A helical protein surface that mixes hydrocarbon with charged and polar groups asks a binder to cover the greasy parts without stripping the polar ones of partners. The target here, a DUF2018 family protein from Helicobacter, presented such a site to an antibody Fv.

Target sequence: MDIFFEGTPLDKWKEIILNASPTLVGLELEALLERVAVYEALLEAQNIDIESAFKQYYFDEANKEILSAAKNNLAIDSMAKILGNYE

Starting Fv: VH: EVQLVQSGAEVKKPGSSVKVSCKASGYGFRVSSISWVRQAPGQGLEWMGEIIIIIDMAYYAQKFQGRVTITADESTSTAYMELSSLRSEDTAVYYCARLILSIDNIHYWGQGTLVTVSS VL: NFMLTQPHSVSESPGKTVTISCTRSSGSIRSSFVQWYQQRPGSAPTTVIYRYSERPSGVPDRFSGSIDSSSNSASLTISGLKTEDEADYYCQSLDLINRHWVFGGGTKLTVL

Numbering is sequential along each chain and follows no antibody convention. All structures and effects were computed, and none was confirmed by experiment. Each variant was made from the parent, the best design up to that point.

## Variant 1

Heavy-chain I54→Q, I55→D and S102→M changed three contact residues. I54 had rested on target M79 and A80, I55 on target P9, K12, I76 and M79, and S102 on target A80. Predicted affinity was far lower, and no reliable pose emerged. Putting polar groups on a largely nonpolar patch was a likely cost.

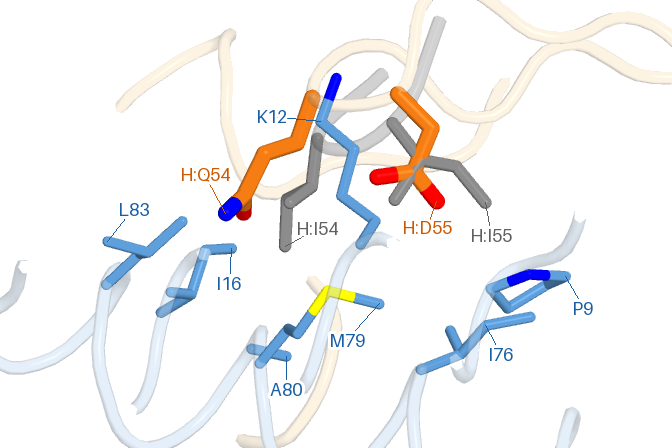
Heavy-chain I54→Q and I55→D overlaid on the parent's pose near target P9, I76 and M79, with old side chains gray, new ones orange and target residues blue. Throughout, dashed lines are the polar contacts of just the one model drawn; some don't hold up in repeat predictions, and the text doesn't count them.

## Variant 2

Heavy-chain R30→H and S102→Q came with light-chain I97→Y. The old residues had, respectively, grazed target L83, met target A80, and lain against target E65 and I66. The predicted effect was strongly negative, leaving the binding mode uncertain. Glutamine or tyrosine may have been too bulky.

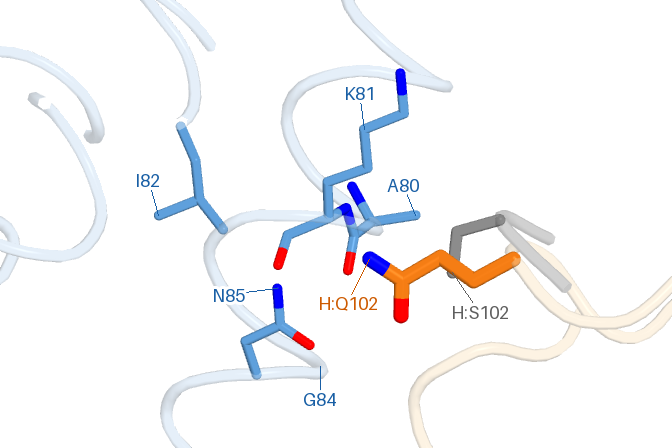
Heavy-chain S102→Q with target A80, K81 and G84.

## Variant 3

Heavy-chain G28→R, A58→T and I103→E, plus light-chain F33→Y, altered positions without steady target contact. Predicted affinity was essentially unchanged, so the parent stayed. Heavy-chain R28 formed a salt bridge to target E87 and a hydrogen bond to the target G84 backbone. However, the pose shifted, and heavy-chain I54, I55 and S102 lost their respective contacts with target M79, P9 and A80, perhaps cancelling the gains.

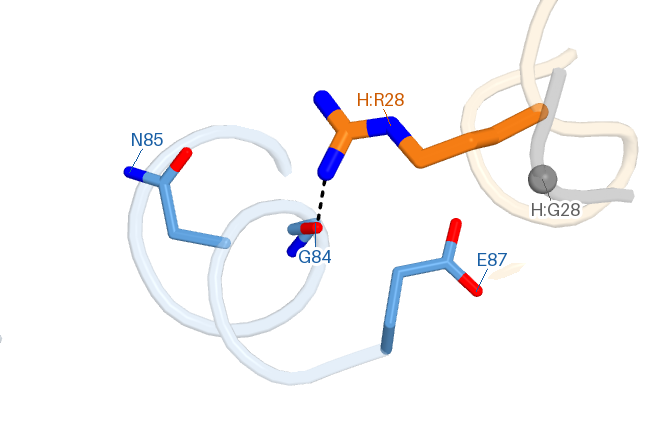
Heavy-chain G28→R with target G84 and E87.

## Variant 4

Heavy-chain R30→V, V31→R and L101→K replaced residues that together had brushed target I76, A80, L83 and G84. Predicted affinity decreased sharply, and the Fv could not be placed confidently. Long, charged side chains probably suited this nonpolar stretch poorly.

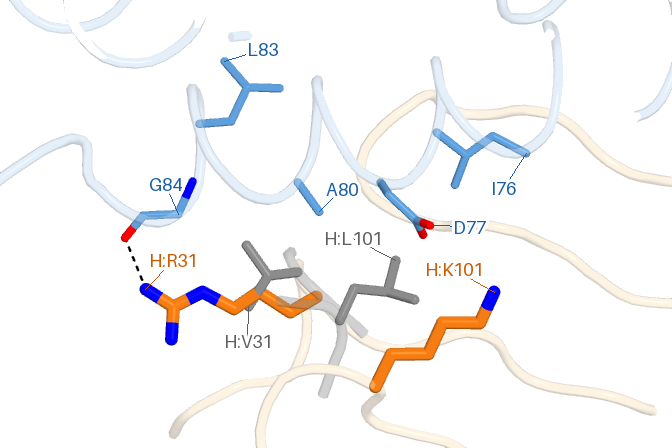
Heavy-chain V31→R and L101→K with target I76, A80 and L83.

## Variant 5

Heavy-chain R30→H and Y59→I accompanied light-chain R99→V. The heavy-chain pair had only skimmed target L83, P9 and I76, whereas light-chain R99 had hydrogen-bonded to target N73 and leaned on I76. This variant was expected to be a much weaker binder and had no dependable pose. Valine's inability to make that hydrogen bond was one plausible cause.

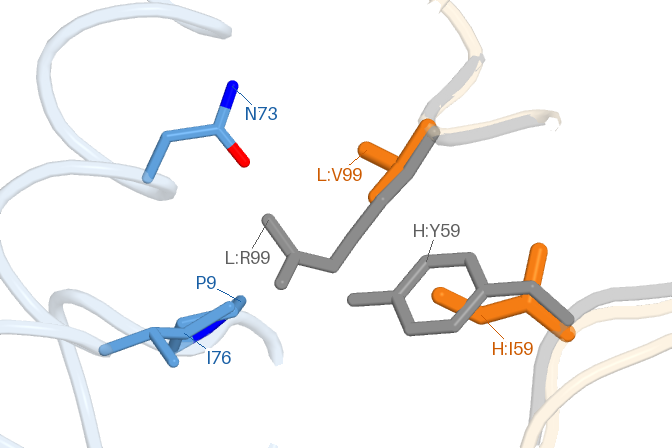
Light-chain R99→V and heavy-chain Y59→I overlaid on the parent's pose near target P9, N73 and I76.

## Variant 6

The mutations were heavy-chain I54→F, S102→G and N105→H. I54 had contacted target M79 and A80, S102 had met target A80, and N105 had no steady partner. Predicted affinity increased, and this became the parent. Heavy-chain F54 spread across target I76, M79, A80 and L83, while heavy-chain G102 just grazed target A80 and K81. The ring plausibly buried more nonpolar surface and glycine may have made room, but neither effect was isolated.

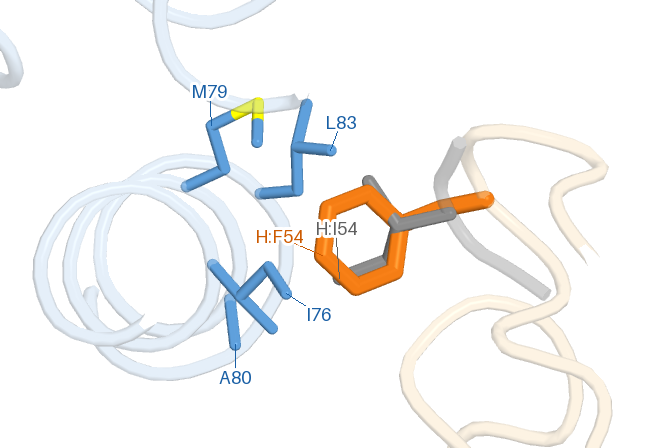
Heavy-chain I54→F with target I76, M79, A80 and L83.

## Variant 7

Heavy-chain I55→L and I103→E were combined with light-chain F33→Y. Only heavy-chain I55 had touched the target, at P9, K12 and M79. The predicted effect was positive, and all three were carried forward. Leucine kept the same partners, and heavy-chain V31 settled against target A80. Leucine's different branching may have improved the fit, though the other mutations could have contributed.

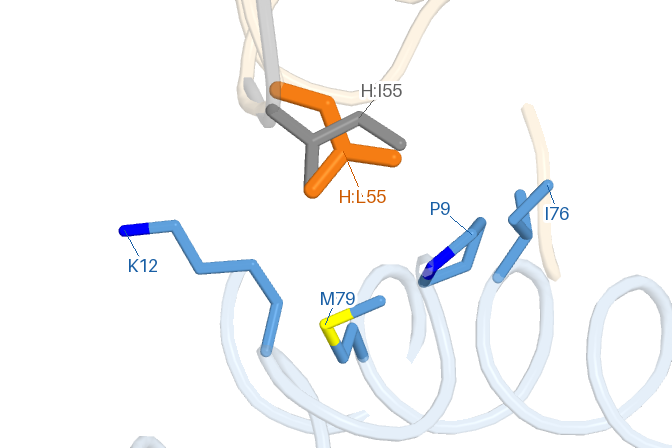
Heavy-chain I55→L with target P9, K12 and M79.

## Variant 8

Heavy-chain R30→Q, V31→I and F54→V joined light-chain R99→K. Heavy-chain V31 and F54 had covered the patch around target A80 and L83, with heavy-chain R30 at its edge, and light-chain R99 had bonded to target N73. Predicted affinity was much lower, with no trustworthy pose. Losing the ring or arginine's hydrogen-bonding geometry could each have mattered.

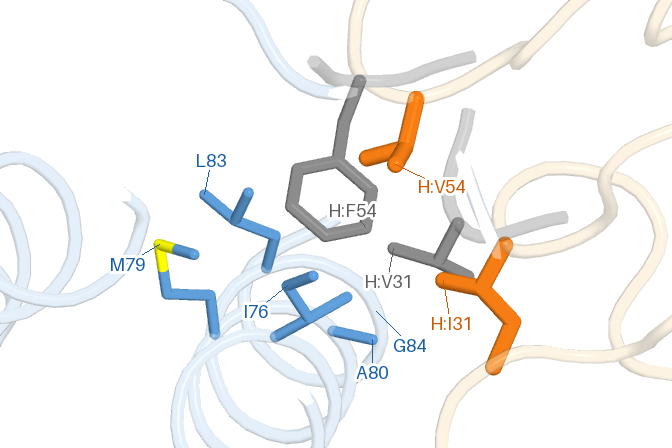
Heavy-chain F54→V and V31→I with target M79, A80 and L83.

## Variant 9

Heavy-chain Y59→N, L99→I and H107→P came with light-chain N98→R. Only heavy-chain Y59 had reached the target, lightly, at P9 and I76. Predicted affinity was higher, making this the new parent. None of the new residues made steady contact, but the heavy-chain G102 backbone and heavy-chain H105 both gained hydrogen bonds to target D77. The benefit was probably indirect, through a reshaped CDR-H3 loop.

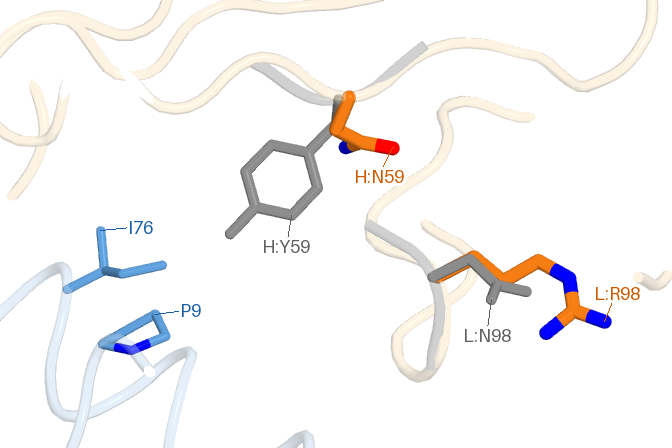
Heavy-chain Y59→N and light-chain N98→R with target P9 and I76.

## Variant 10

Heavy-chain L101→H and G102→D were paired with light-chain R99→M. The leucine and arginine had rested on target I76, while the glycine backbone and arginine had bonded to target D77 and N73, respectively. Predicted affinity decreased steeply, and the pose was unresolved. Aspartate may have repelled target D77, and methionine lacked arginine's hydrogen-bond donors.

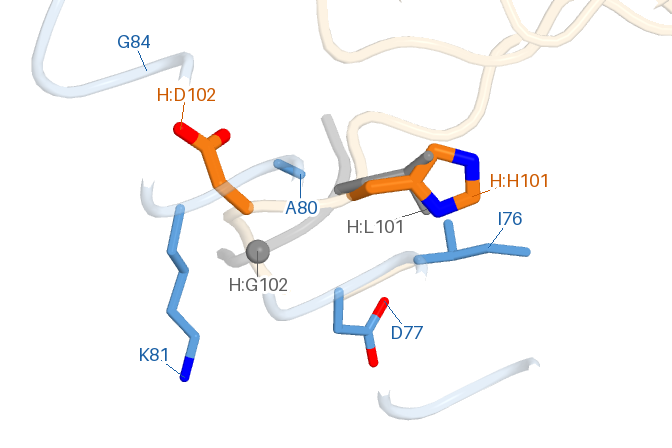
Heavy-chain G102→D and L101→H with target I76, D77 and A80.

## Variant 11

Heavy-chain F54→I, G102→S and H105→N restored starting residues, alongside heavy-chain D104→P at a noncontacting position. F54 had covered target M79, A80 and L83, and the glycine and histidine had bonded to target D77. The predicted effect was negative. Isoleucine kept the ring's partners, but serine lay against target A80 and G84 and both D77 bonds vanished, a likely part of the cost.

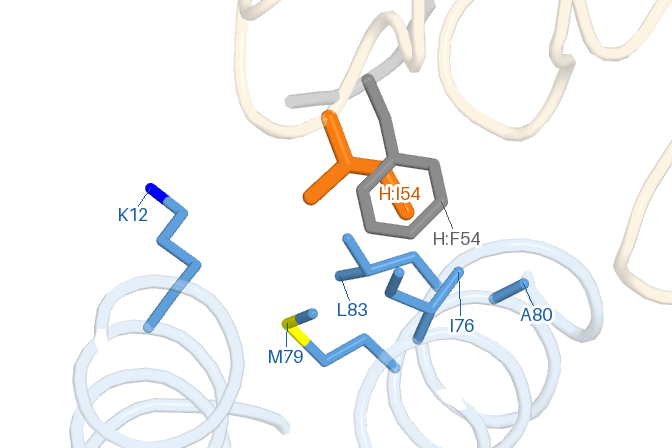
Heavy-chain F54→I with target K12, M79, A80 and L83.

## Variant 12

This variant carried heavy-chain V31→Y, L55→W and G102→D with light-chain I97→R. On the target, valine had contacted A80, L83 and G84; leucine, K12 and M79; glycine, D77; and isoleucine, E65 and I66. It was expected to be a far weaker binder, and no convincing complex formed. The large aromatics may have crowded the site, with aspartate again opposing target D77.

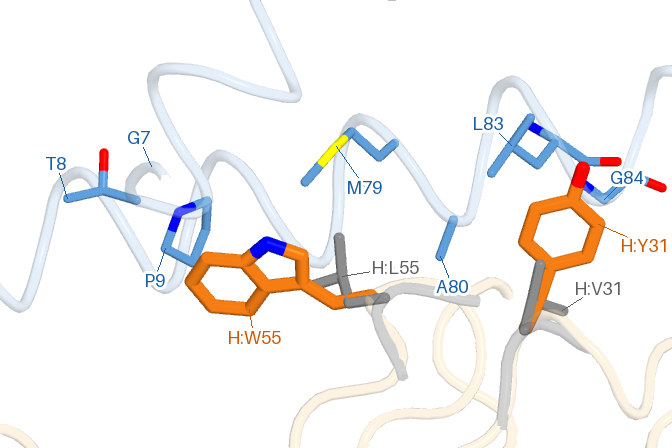
Heavy-chain L55→W and V31→Y overlaid on the parent's pose near target P9, M79 and L83.

## Variant 13

Heavy-chain I52→V and L101→Q changed two residues lying on target I76. Light-chain I97→L and R99→N changed the partners of target E65 and I66, and of target N73 and I76. Predicted affinity was lower. Glutamine and leucine preserved their positions' contacts, and asparagine still bonded to target N73. However, asparagine lost target I76, valine scarcely reached it, and the light-chain L96 backbone lost its bond to target N73. The shorter side chains perhaps loosened this region.

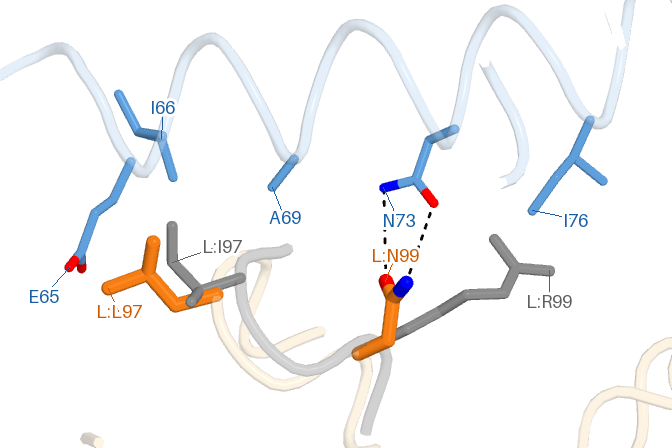
Light-chain I97→L and R99→N with target E65, I66, N73 and I76.

## Variant 14

Heavy-chain L55→I, G102→S and H105→N were all reversions. Leucine had touched target K12 and M79, and the other two had bonded to target D77. Predicted affinity decreased. Isoleucine kept those contacts and added target P9, but serine sat on target A80 and both D77 bonds disappeared. As in variant 11, their loss seemed a likely cause.

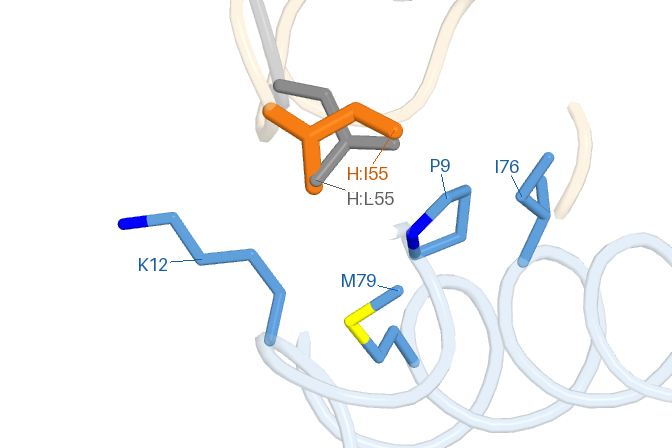
Heavy-chain L55→I with target P9, K12 and M79.

## Variant 15

Heavy-chain I52→V and G102→N replaced partners of target I76 and D77, and light-chain I97→L replaced that of target E65 and I66. Predicted affinity stayed about level, and the parent was retained. Both bonds to target D77 were lost, but asparagine lay against target A80 and K81, and heavy-chain F54 regained target I76. New packing apparently could offset those bonds.

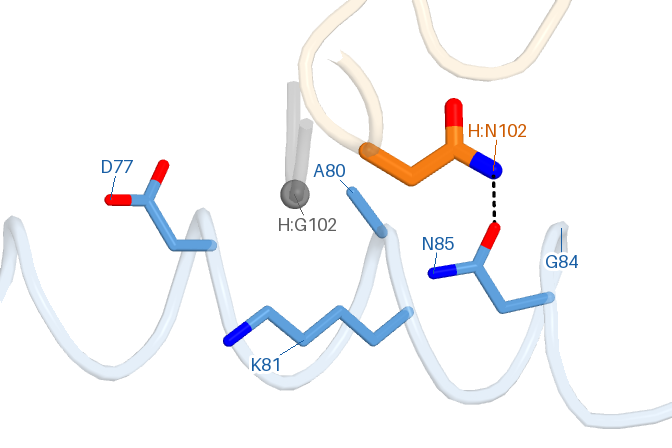
Heavy-chain G102→N with target D77, A80 and K81.

## Variant 16

Heavy-chain F54→I and G102→E were tried with light-chain L96→I and I97→Y. On the target, phenylalanine had covered M79, A80 and L83, the glycine and leucine backbones had bonded to D77 and N73, and isoleucine had met E65 and I66. The predicted effect was severely negative, without a credible pose. An acid near target D77 and the bulky tyrosine were both suspects.

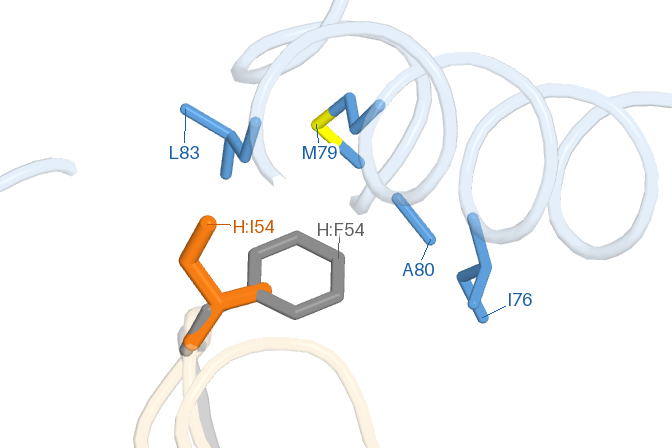
Heavy-chain F54→I overlaid on the parent's pose near target M79, A80 and L83.

## What the predictions favored

Variant 9 was the best design and was expected to be a much stronger binder than the start. It had accumulated heavy-chain I54→F, I55→L, Y59→N, L99→I, S102→G, I103→E, N105→H and H107→P, with light-chain F33→Y and N98→R.

Final Fv: VH: EVQLVQSGAEVKKPGSSVKVSCKASGYGFRVSSISWVRQAPGQGLEWMGEIIIFLDMANYAQKFQGRVTITADESTSTAYMELSSLRSEDTAVYYCARIILGEDHIPYWGQGTLVTVSS VL: NFMLTQPHSVSESPGKTVTISCTRSSGSIRSSYVQWYQQRPGSAPTTVIYRYSERPSGVPDRFSGSIDSSSNSASLTISGLKTEDEADYYCQSLDLIRRHWVFGGGTKLTVL

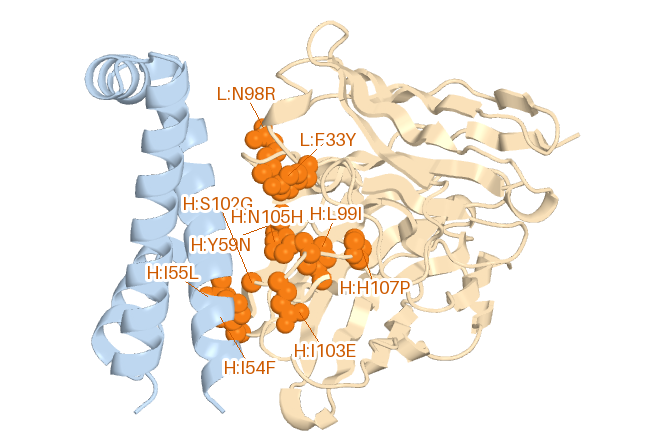
The final complex, with the target pale blue, the binder pale orange and side chains changed from the start as orange spheres.

Because mutations came in groups, preferences at single positions remained inferences. The predictions favored nonpolar cover over target I76, M79, A80 and L83, supplied by heavy-chain V31, I52, F54, L55 and L101. At the edges, heavy-chain M57 met target P9, and isoleucine or leucine at light-chain 97 met target E65 and I66. Polar groups received partners: light-chain R99 and the light-chain L96 backbone for target N73, and heavy-chain H105 and the heavy-chain G102 backbone for target D77, although asparagine was tolerated in place of that glycine.

The predictions disfavored variants with charges or larger side chains at heavy-chain 31, 55 or 101, acidic or long residues at heavy-chain 102, tyrosine or arginine at light-chain 97, or any tested replacement of light-chain R99.